The binder, a nanobody, covers a surface of a TF-B3 domain-containing protein from Cucurbitaceae where a long N-terminal loop runs beside a patch of nonpolar and aromatic side chains on β-strands. Every structure and binding outcome described here is a computational prediction, not a measurement.

Target sequence: MAVIQNIIGECSPPFVKQLMKTDVTESQGRLALHKEFVTRNLIPMFNRGENLKNGISVTVYDSEGREYDMIFKFWTSKLYVLTKSWNKFYKSNNLTRPGEFISVWMFRHVVNRKLCFAIMRGDAEQR

Starting nanobody: QVQLVESGGGVVQPGRSLRLSCAASGFSFRLYLMGWYRQAPGKQRELVASIFPFLSVTNYADSVKGRFTISRDNSKNTMYLQMNSLKPEDTAVYYCAKSDGGFGRGDYAYWGQGTQVTVSS

Computed backbone of the complex, before any changes:
Amino acid sequence: MAVIQNIIGECSPPFVKQLMKTDVTESQGRLALHKEFVTRNLIPMFNRGENLKNGISVTVYDSEGREYDMIFKFWTSKLYVLTKSWNKFYKSNNLTRPGEFISVWMFRHVVNRKLCFAIMRGDAEQR
Amino acid sequence: QVQLVESGGGVVQPGRSLRLSCAASGFSFRLYLMGWYRQAPGKQRELVASIFPFLSVTNYADSVKGRFTISRDNSKNTMYLQMNSLKPEDTAVYYCAKSDGGFGRGDYAYWGQGTQVTVSS
């Protein structure tokens, strides 16, 4: 089997988010990311030609290593979102209830140079 | 207050093993990139191994690959370095480090006090 060590290049700090009802409503089809996380920690990692107005094709990994193709974009002049396969992601990971926590990182894939996310179920930390 | 406390160092013969531990407190340990650095006398501190908080991803310096294994136990807020087949050139003070930034940028912001490892016959 392929060894995937060292495929992760530059990686953002962690971001812990509490899921809103709208994040787990099927008709919305998107995960909202906080403006401050995106502008402070994610945008500085972009390459030339990557911009949120046009949308960025990303690979999102879950805790089992499953891959989901999504679009990272600035949506409706208000929200930074992951969309496309988000409904599949949260259902496959049993994240169907608002108020649950997730942990989010963005990283650069060193082989294909694509932006990627890792998103894991995570409780509010005990400290 | 971020605290990192290394232990498990000692004096051993070549070919033997040691296991280092890093007890962490004062932050959400499970969310952060963690690493081991070492500094031999008269040399610059170098990254030995790092471990990501997701996907069980690890990274190793070429000089230790295949001999050292980094791991973490989030329930104990502890990181480990299993060091096998030790060589005299592994002699150094070993430091636990916590990242505040992205991997590969050298943005380790917090360091422990270190634990001495000496490999000699």
């Amino acid at each position: 089997m392929a060894v995937i060590q060292n495929i992760i290049g530059e990686c953002s700090p962690p971001f812990v988010k509490q899921l809103m009802k709208t994040d787990v409503t099927e008709s919305q089809g998107r995960l909202a990311l906080h403006k401050e996380f995106v502008t402070r920690n994610l945008i500085p990692m972009f390459n030339r030609g990557e911009n949120l107005k046009n949308g960025i094709s990303v690979t999102v990994y879950d805790s089992e290593g499953r891959e989901y193709d999504m679009i990272f974009k600035f949506w409706t002049s208000k929200l930074y979102v992951l969309t496309k396969s988000w409904n599949k992601f949260y259902k496959s990971n049993n994240l169907t209830r608002p108020g649950e926590f997730i942990s989010v990182w963005m990283f650069r894939h060193v082989v294909n140079r694509k932006l990627c996310f890792a998103i894991m179920r995570g409780d509010a930390e005990q400290r | 207050q971020v605290q990192l406390v290394e232990s498990g160092g000692g004096v051993v013969q070549p070919g033997r093993s040691l296991r280092l531990s890093c007890a962490a407190s004062g932050f959400s340990f499970r969310l952060y990139l963690m690493g081991w650095y070492r500094q031999a006398p008269g040399k610059q501190r170098e990254l030995v191994a790092s471990i990501f908080p997701f996907l069980s991803v690890t990274n190793y310096a070429d000089s230790v690959k295949g001999r050292f294994t980094i791991s973490r136990d989030n329930s104990k807020n502890t990181m480990y370095l299993q060091m096998n087949s030790l060589k005299p050139e592994d002699t150094a003070v070993y430091y636990c480090a916590k990242s505040d930034g992205g991997f590969g940028r050298g943005d380790y912001a917090y360091w422990g006090q270190g634990t001495q490892v000496t490999v000699s016959s």

Residues are numbered sequentially along each chain, not by an antibody scheme. All three binding loops of the nanobody meet the target. CDR1 lies against the target's Pro14, Val16 and Trp105. CDR2 reaches from its Ile8 and Cys11 to the strand residues Tyr61, Trp105, Phe107, Ala118 and Met120, while CDR3 engages its Glu10 and Cys11. Each design is made from, and compared with, the best so far, called the reference.

## Design 1: position 103

Changing Phe103 to Leu in CDR3 is expected to leave affinity about the same. The phenylalanine only grazes the target loop from Ile8 to Cys11, and leucine grazes Gly9, so there is probably little packing to lose. The reference keeps Phe103.

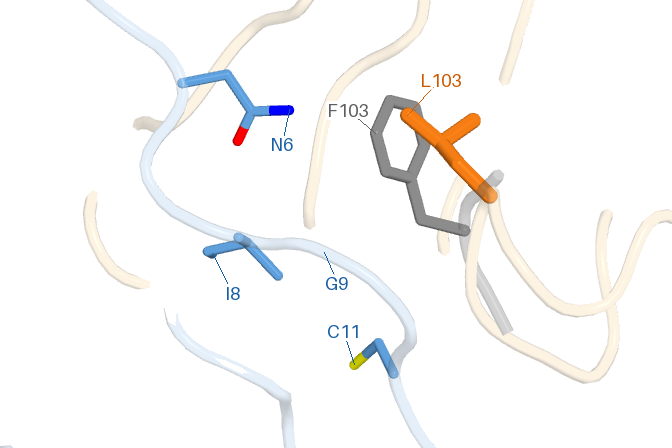
Phe103 to Leu near target Ile8, Gly9 and Cys11, with the old side chain gray, the new one orange and target residues blue. In every panel, a dashed line is a polar contact in that particular model; some don't hold up in repeat predictions, and the text doesn't count them.

## Design 2: position 54

Phe54 to Arg, in CDR2, is expected to reduce affinity greatly. The phenyl ring nestles among target Ile8, Cys11, Trp105, Phe107, Ala118 and Met120, whereas the arginine variant cannot be placed reliably on the target. Burying a charge in this nonpolar pocket is the likely cost, and Phe54 stays.

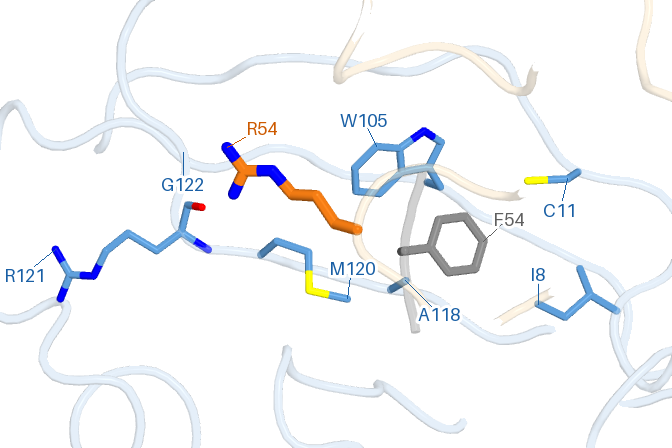
Phe54 to Arg, overlaid on the reference pose, among target Ile8, Trp105 and Met120.

## Design 3: positions 54 and 102

Together, Phe54 to Lys and Gly102 to Phe are expected to reduce affinity sharply. In the reference, Phe54 fills the pocket and Gly102, in CDR3, forms a backbone hydrogen bond with target Cys11. The variant yields no dependable complex. Either the new charge or the added bulk could be responsible, and neither change is kept.

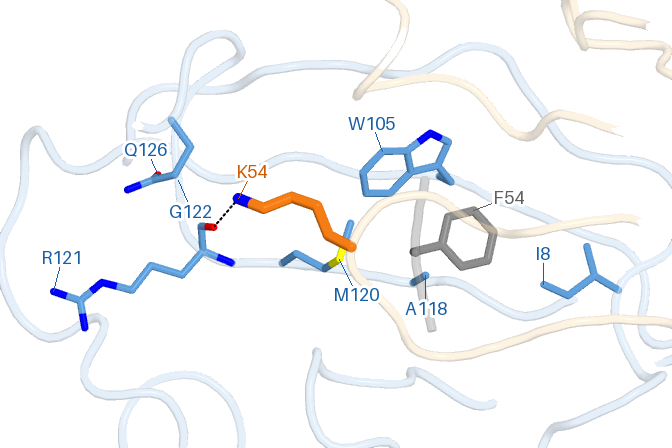
Phe54 to Lys near target Ile8, Trp105, Ala118 and Met120.

## Design 4: position 31

In CDR1, Leu31 to Trp is expected to reduce affinity by a wide margin. Leucine rests against target Pro14, Val16 and Trp105, and its backbone hydrogen-bonds to that tryptophan. After the change the binding geometry is uncertain, suggesting that a rigid double ring is too large for this space. Leu31 remains.

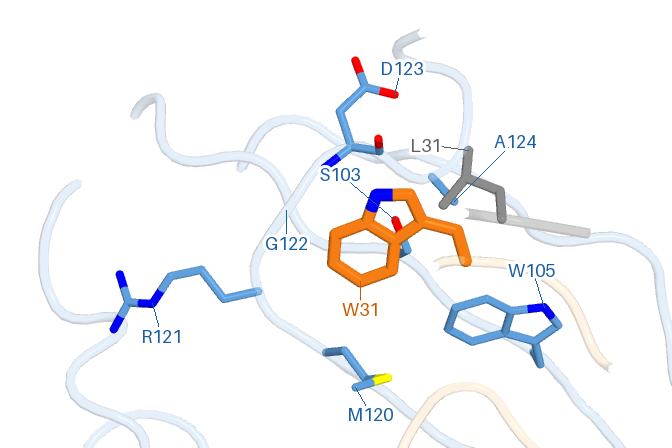
Leu31 to Trp beside target Ser103, Trp105 and Met120.

## Design 5: position 52

Predicted affinity holds steady with Phe52 to Leu in CDR2. Phenylalanine touches target Ile8 and Cys11, while leucine retains only Ile8. The binder's Phe103 gains a backbone hydrogen bond with Cys11, which may offset the loss. The reference is unchanged.

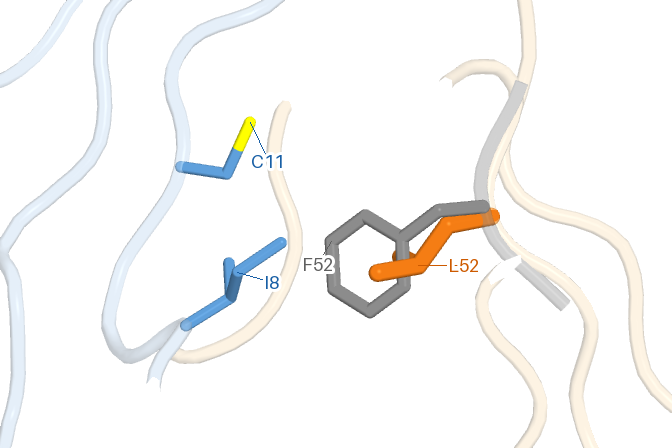
Phe52 to Leu next to target Ile8 and Cys11.

## Design 6: position 54

Changing Phe54 to Asn is expected to reduce affinity severely, and is not adopted. Without the ring that bridges the target's loop and strands, no reliable arrangement emerges. Asparagine is small, polar and neutral, so charge alone seems unable to explain this position's sensitivity.

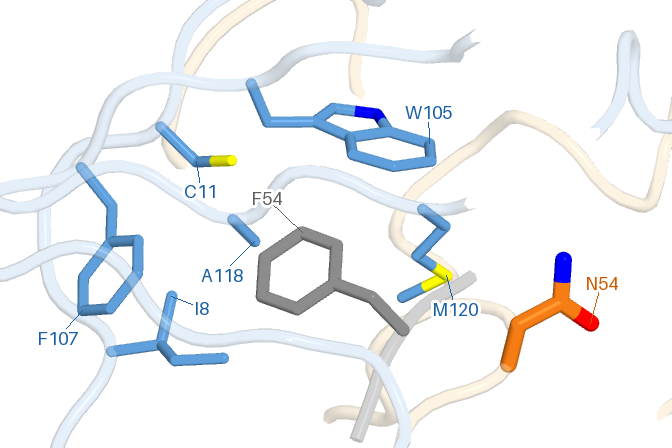
Phe54 to Asn among target Ile8, Cys11, Trp105 and Phe107.

## Design 7: positions 57 and 102

Val57 to Tyr in CDR2, combined with Gly102 to Leu, is expected to reduce affinity. Tyrosine keeps valine's contact with target Ile8 and adds Ile7. Leucine reaches target Ser12 and Met45 but lacks glycine's backbone hydrogen bond with Cys11. The added packing may not repay that loss, although the effects of the two changes cannot be separated. Both are dropped.

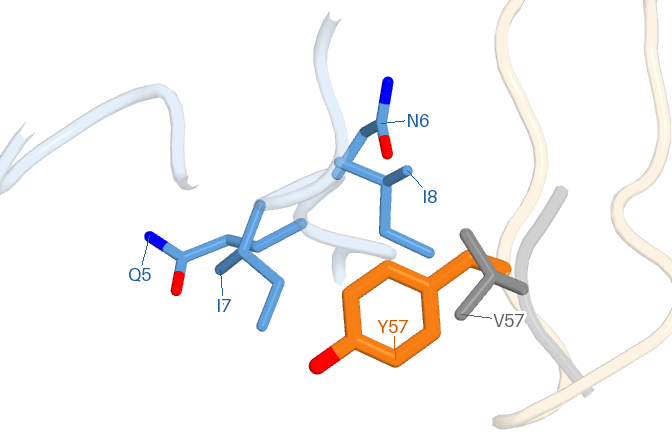
Val57 to Tyr along target Gln5, Asn6, Ile7 and Ile8.

## Design 8: position 52

Phe52 to Met makes little difference to expected affinity. Like leucine, methionine maintains the contact with target Ile8 and gives up Cys11. This position appears to accept nonpolar side chains of several shapes. The reference retains phenylalanine.

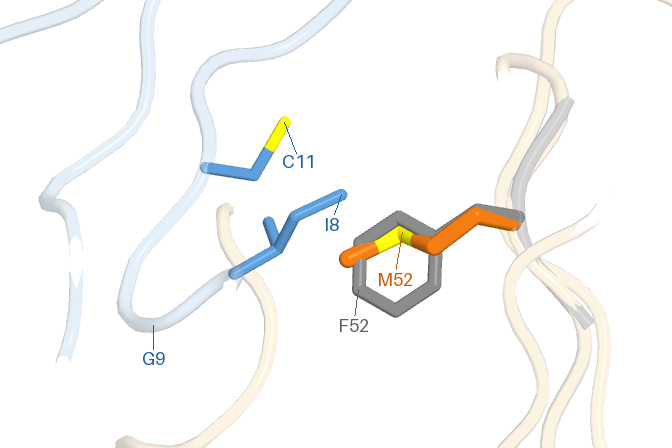
Phe52 to Met beside target Ile8, Gly9 and Cys11.

## Design 9: position 54

Phe54 to Gln is expected to reduce affinity. Glutamine holds none of the ring's pocket contacts consistently, and the interface rearranges. Binder Phe52 now meets target Trp105 and Ala118, binder Asn59 meets target Asn6, and binder Leu55 leaves target Tyr61. The neighboring ring seems only a partial substitute, and Phe54 is retained.

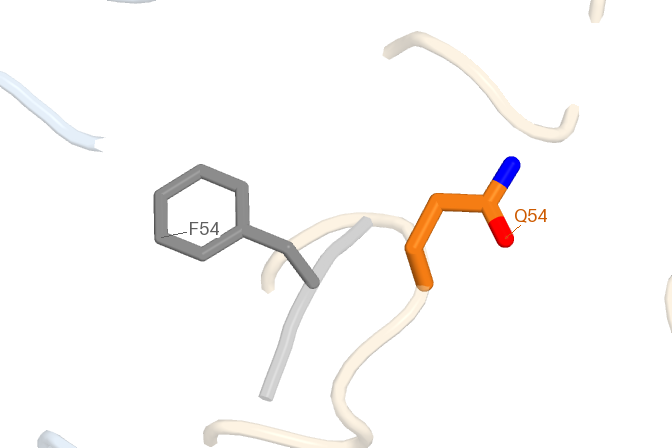
Phe54 to Gln, with the reference binder overlaid on the new pose and no target residue near enough to draw.

## Design 10: position 54

The change of Phe54 to His is also expected to reduce affinity. Of the target's pocket residues, histidine contacts only Met120. Again binder Phe52 reaches target Trp105 and Ala118, and binder Asn59 reaches target Asn6. A smaller, more polar ring apparently cannot replace phenylalanine, which stays.

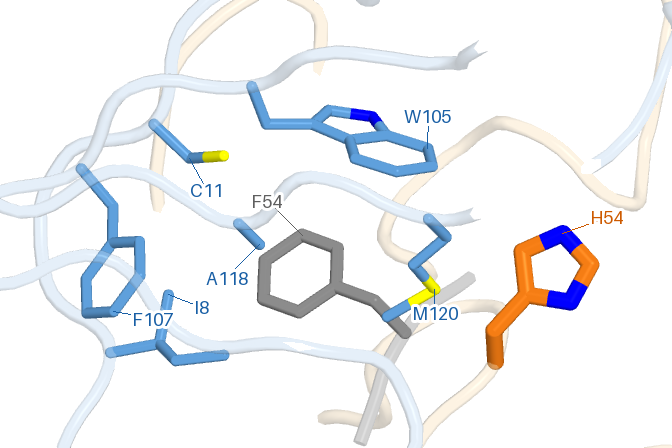
Phe54 to His among target Trp105, Phe107, Ala118 and Met120.

## Design 11: position 55

With Leu55 to Phe in CDR2, affinity is expected to stay much the same. Both side chains contact target Tyr61, but phenylalanine trades Met120 for Ile8 and Phe107. Target Cys11 loses its contact with binder Phe52, and its backbone hydrogen bond passes from binder Gly102 to Phe103. Gains and losses seem to cancel, so the reference stands.

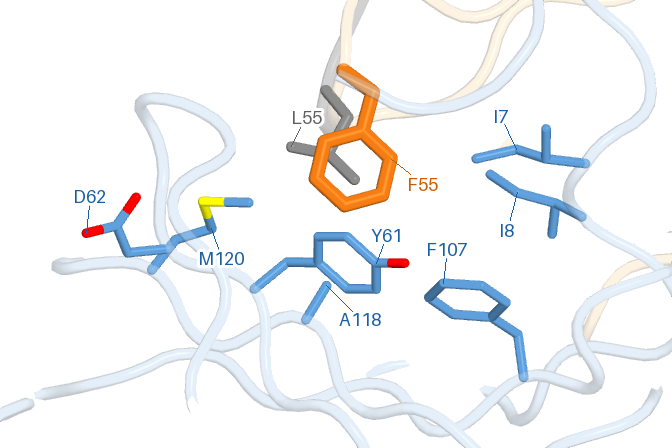
Leu55 to Phe near target Ile8, Tyr61, Phe107 and Met120.

## Design 12: position 32

In CDR1, Tyr32 to Trp is expected to enhance affinity. Tyrosine lies against target Pro14 alone, whereas tryptophan covers both Pro13 and Pro14. Proline rings stack well on aromatic faces, and the broader indole probably makes better use of the adjacent pair. This design becomes the reference.

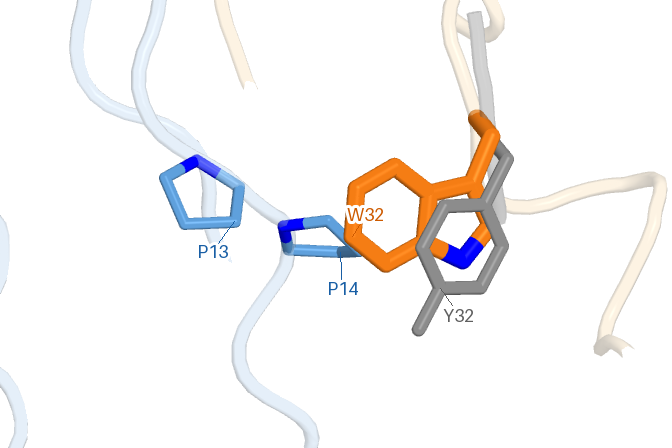
Tyr32 to Trp beside target Pro13 and Pro14.

## Design 13: positions 57 and 103

Val57 to Gly and Phe103 to Tyr are jointly expected to enhance affinity. Glycine gives up most of valine's contact with target Ile8. Phe103 has no consistent partner in the current reference, but tyrosine settles against target Gly9 and forms a backbone hydrogen bond with Cys11. In addition, binder Leu55 reaches target Phe107, and binder Asn59 hydrogen-bonds to the backbone of target Ile8.

The pair may let the target loop sit more closely against the nanobody, but neither change can be credited alone. Both join Trp32 in the reference.

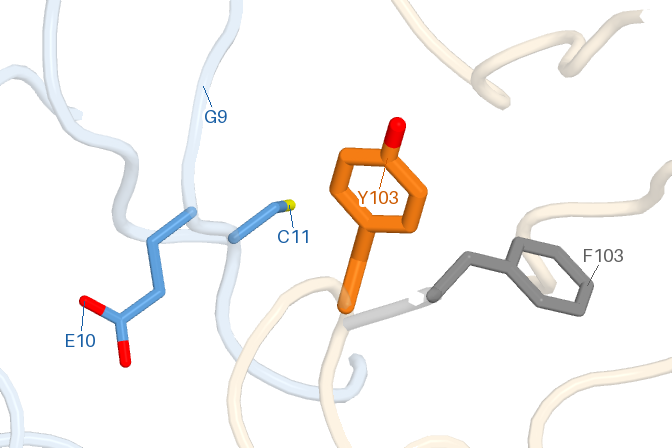
Phe103 to Tyr near target Gly9, Glu10 and Cys11, with the previous binder overlaid on the new pose.

## Design 14: position 30

Changing Arg30 to Leu in CDR1 is expected to reduce affinity. Arginine lightly brushes target Gly122 and Asp123, while leucine rests on Ala124. Elsewhere, binder Phe52 loses target Cys11 and binder Arg105 loses target Met45. A positive charge may suit the neighborhood of the acidic Asp123 better than a hydrocarbon does. Arg30 is kept.

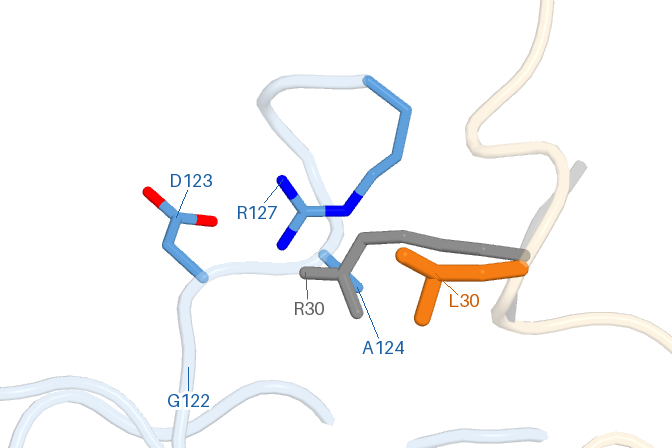
Arg30 to Leu near target Gly122, Asp123 and Ala124.

## Design 15: position 53

Pro53 to Trp, in CDR2, is expected to reduce affinity greatly. Proline sits against target Trp105, and the variant has no trustworthy placement. Tryptophan may crowd this site, and losing proline's rigidity may also unsettle the adjacent Phe54. Pro53 remains.

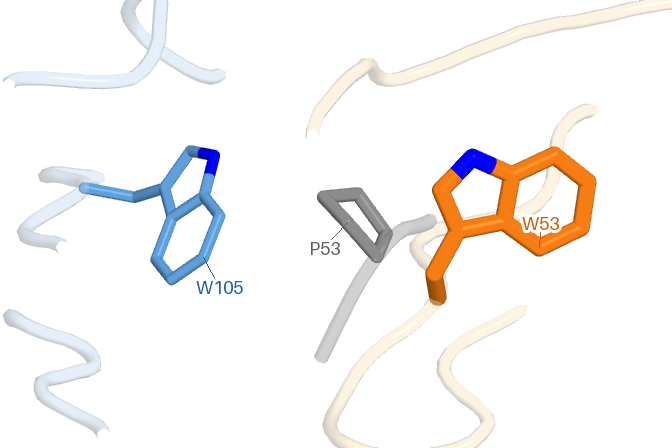
Pro53 to Trp next to target Trp105.

## Design 16: position 33

Leu33 to Val, in CDR1, is expected to enhance affinity. Leucine makes no lasting contact with the target, and valine only skims its Cys11, while binder Leu55 loses target Phe107. These contacts do not explain the gain, though a shorter side chain might help nearby residues settle. Val33 enters the reference.

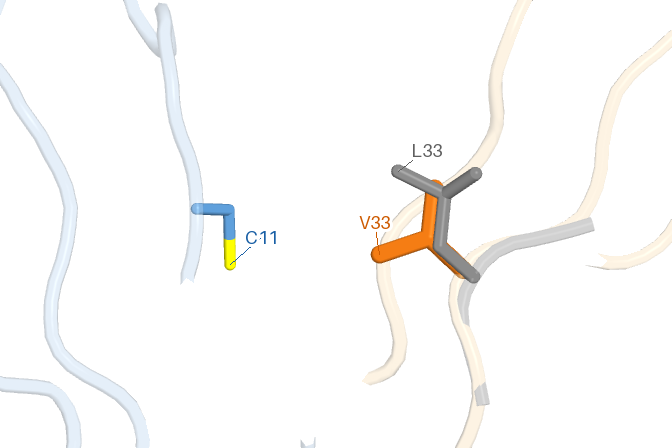
Leu33 to Val near target Cys11.

## Design 17: position 56

Ser56 to Arg in CDR2 leaves predicted affinity essentially unchanged. Serine is just within reach of target Val3 and Ile4, and arginine lies against Met1 and Val3. Chain ends are often mobile, so packing there may be worth little. The reference keeps Ser56.

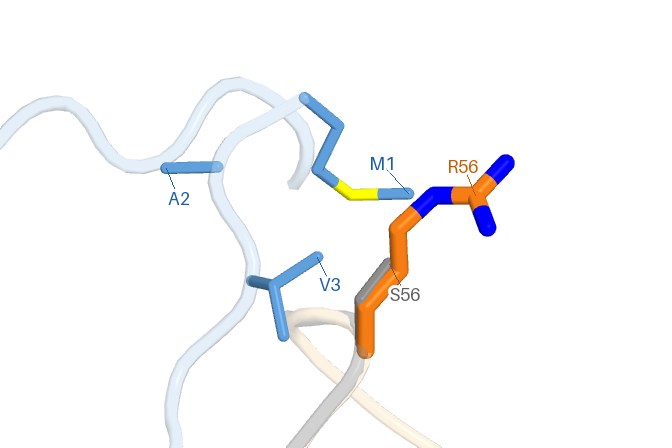
Ser56 to Arg beside target Met1, Ala2 and Val3.

## What the target wants from a binder

The best of the series is design 16, which carries Tyr32 to Trp, Leu33 to Val, Val57 to Gly and Phe103 to Tyr. Together these changes are expected to enhance affinity greatly over the starting nanobody, and the interface is predicted with confidence.

Final nanobody: QVQLVESGGGVVQPGRSLRLSCAASGFSFRLWVMGWYRQAPGKQRELVASIFPFLSGTNYADSVKGRFTISRDNSKNTMYLQMNSLKPEDTAVYYCAKSDGGYGRGDYAYWGQGTQVTVSS

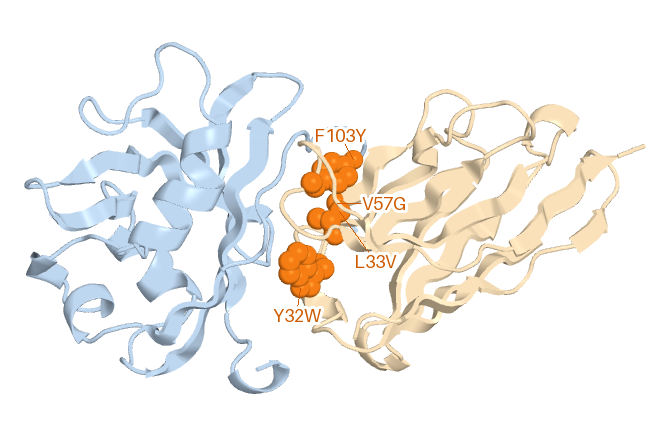
The whole final complex, with the target pale blue, the binder pale orange and side chains that differ from the start as orange spheres.

The predictions favor a nonpolar aromatic anchor, the binder's Phe54, in the pocket between the target's loop and strands. Beside it, the binder's Pro53 and Leu31 fit against target Trp105, and a broad aromatic face at position 32 covers target Pro13 and Pro14. Binder positions 52 and 55 tolerate the nonpolar alternatives tried, and position 33 does better with valine than leucine.

Along the target's N-terminal loop, the favored design relies on hydrogen bonds to the backbone: binder Thr58 pairs with Ile4 and Asn6, binder Asn59 with Asn6 and Ile8, and binder Tyr103, favored in combination with Gly57, with Cys11. Positive side chains meet acidic ones in salt bridges from binder Arg30 to target Asp123 and from binder Arg105 to target Glu10.

The predictions argue against polar or charged residues at binder position 54, tryptophan at 31 or 53, leucine at 30, and the pairing of Tyr57 with Leu102. Extra bulk appears useful only where the target offers a matching surface and the central pocket stays filled.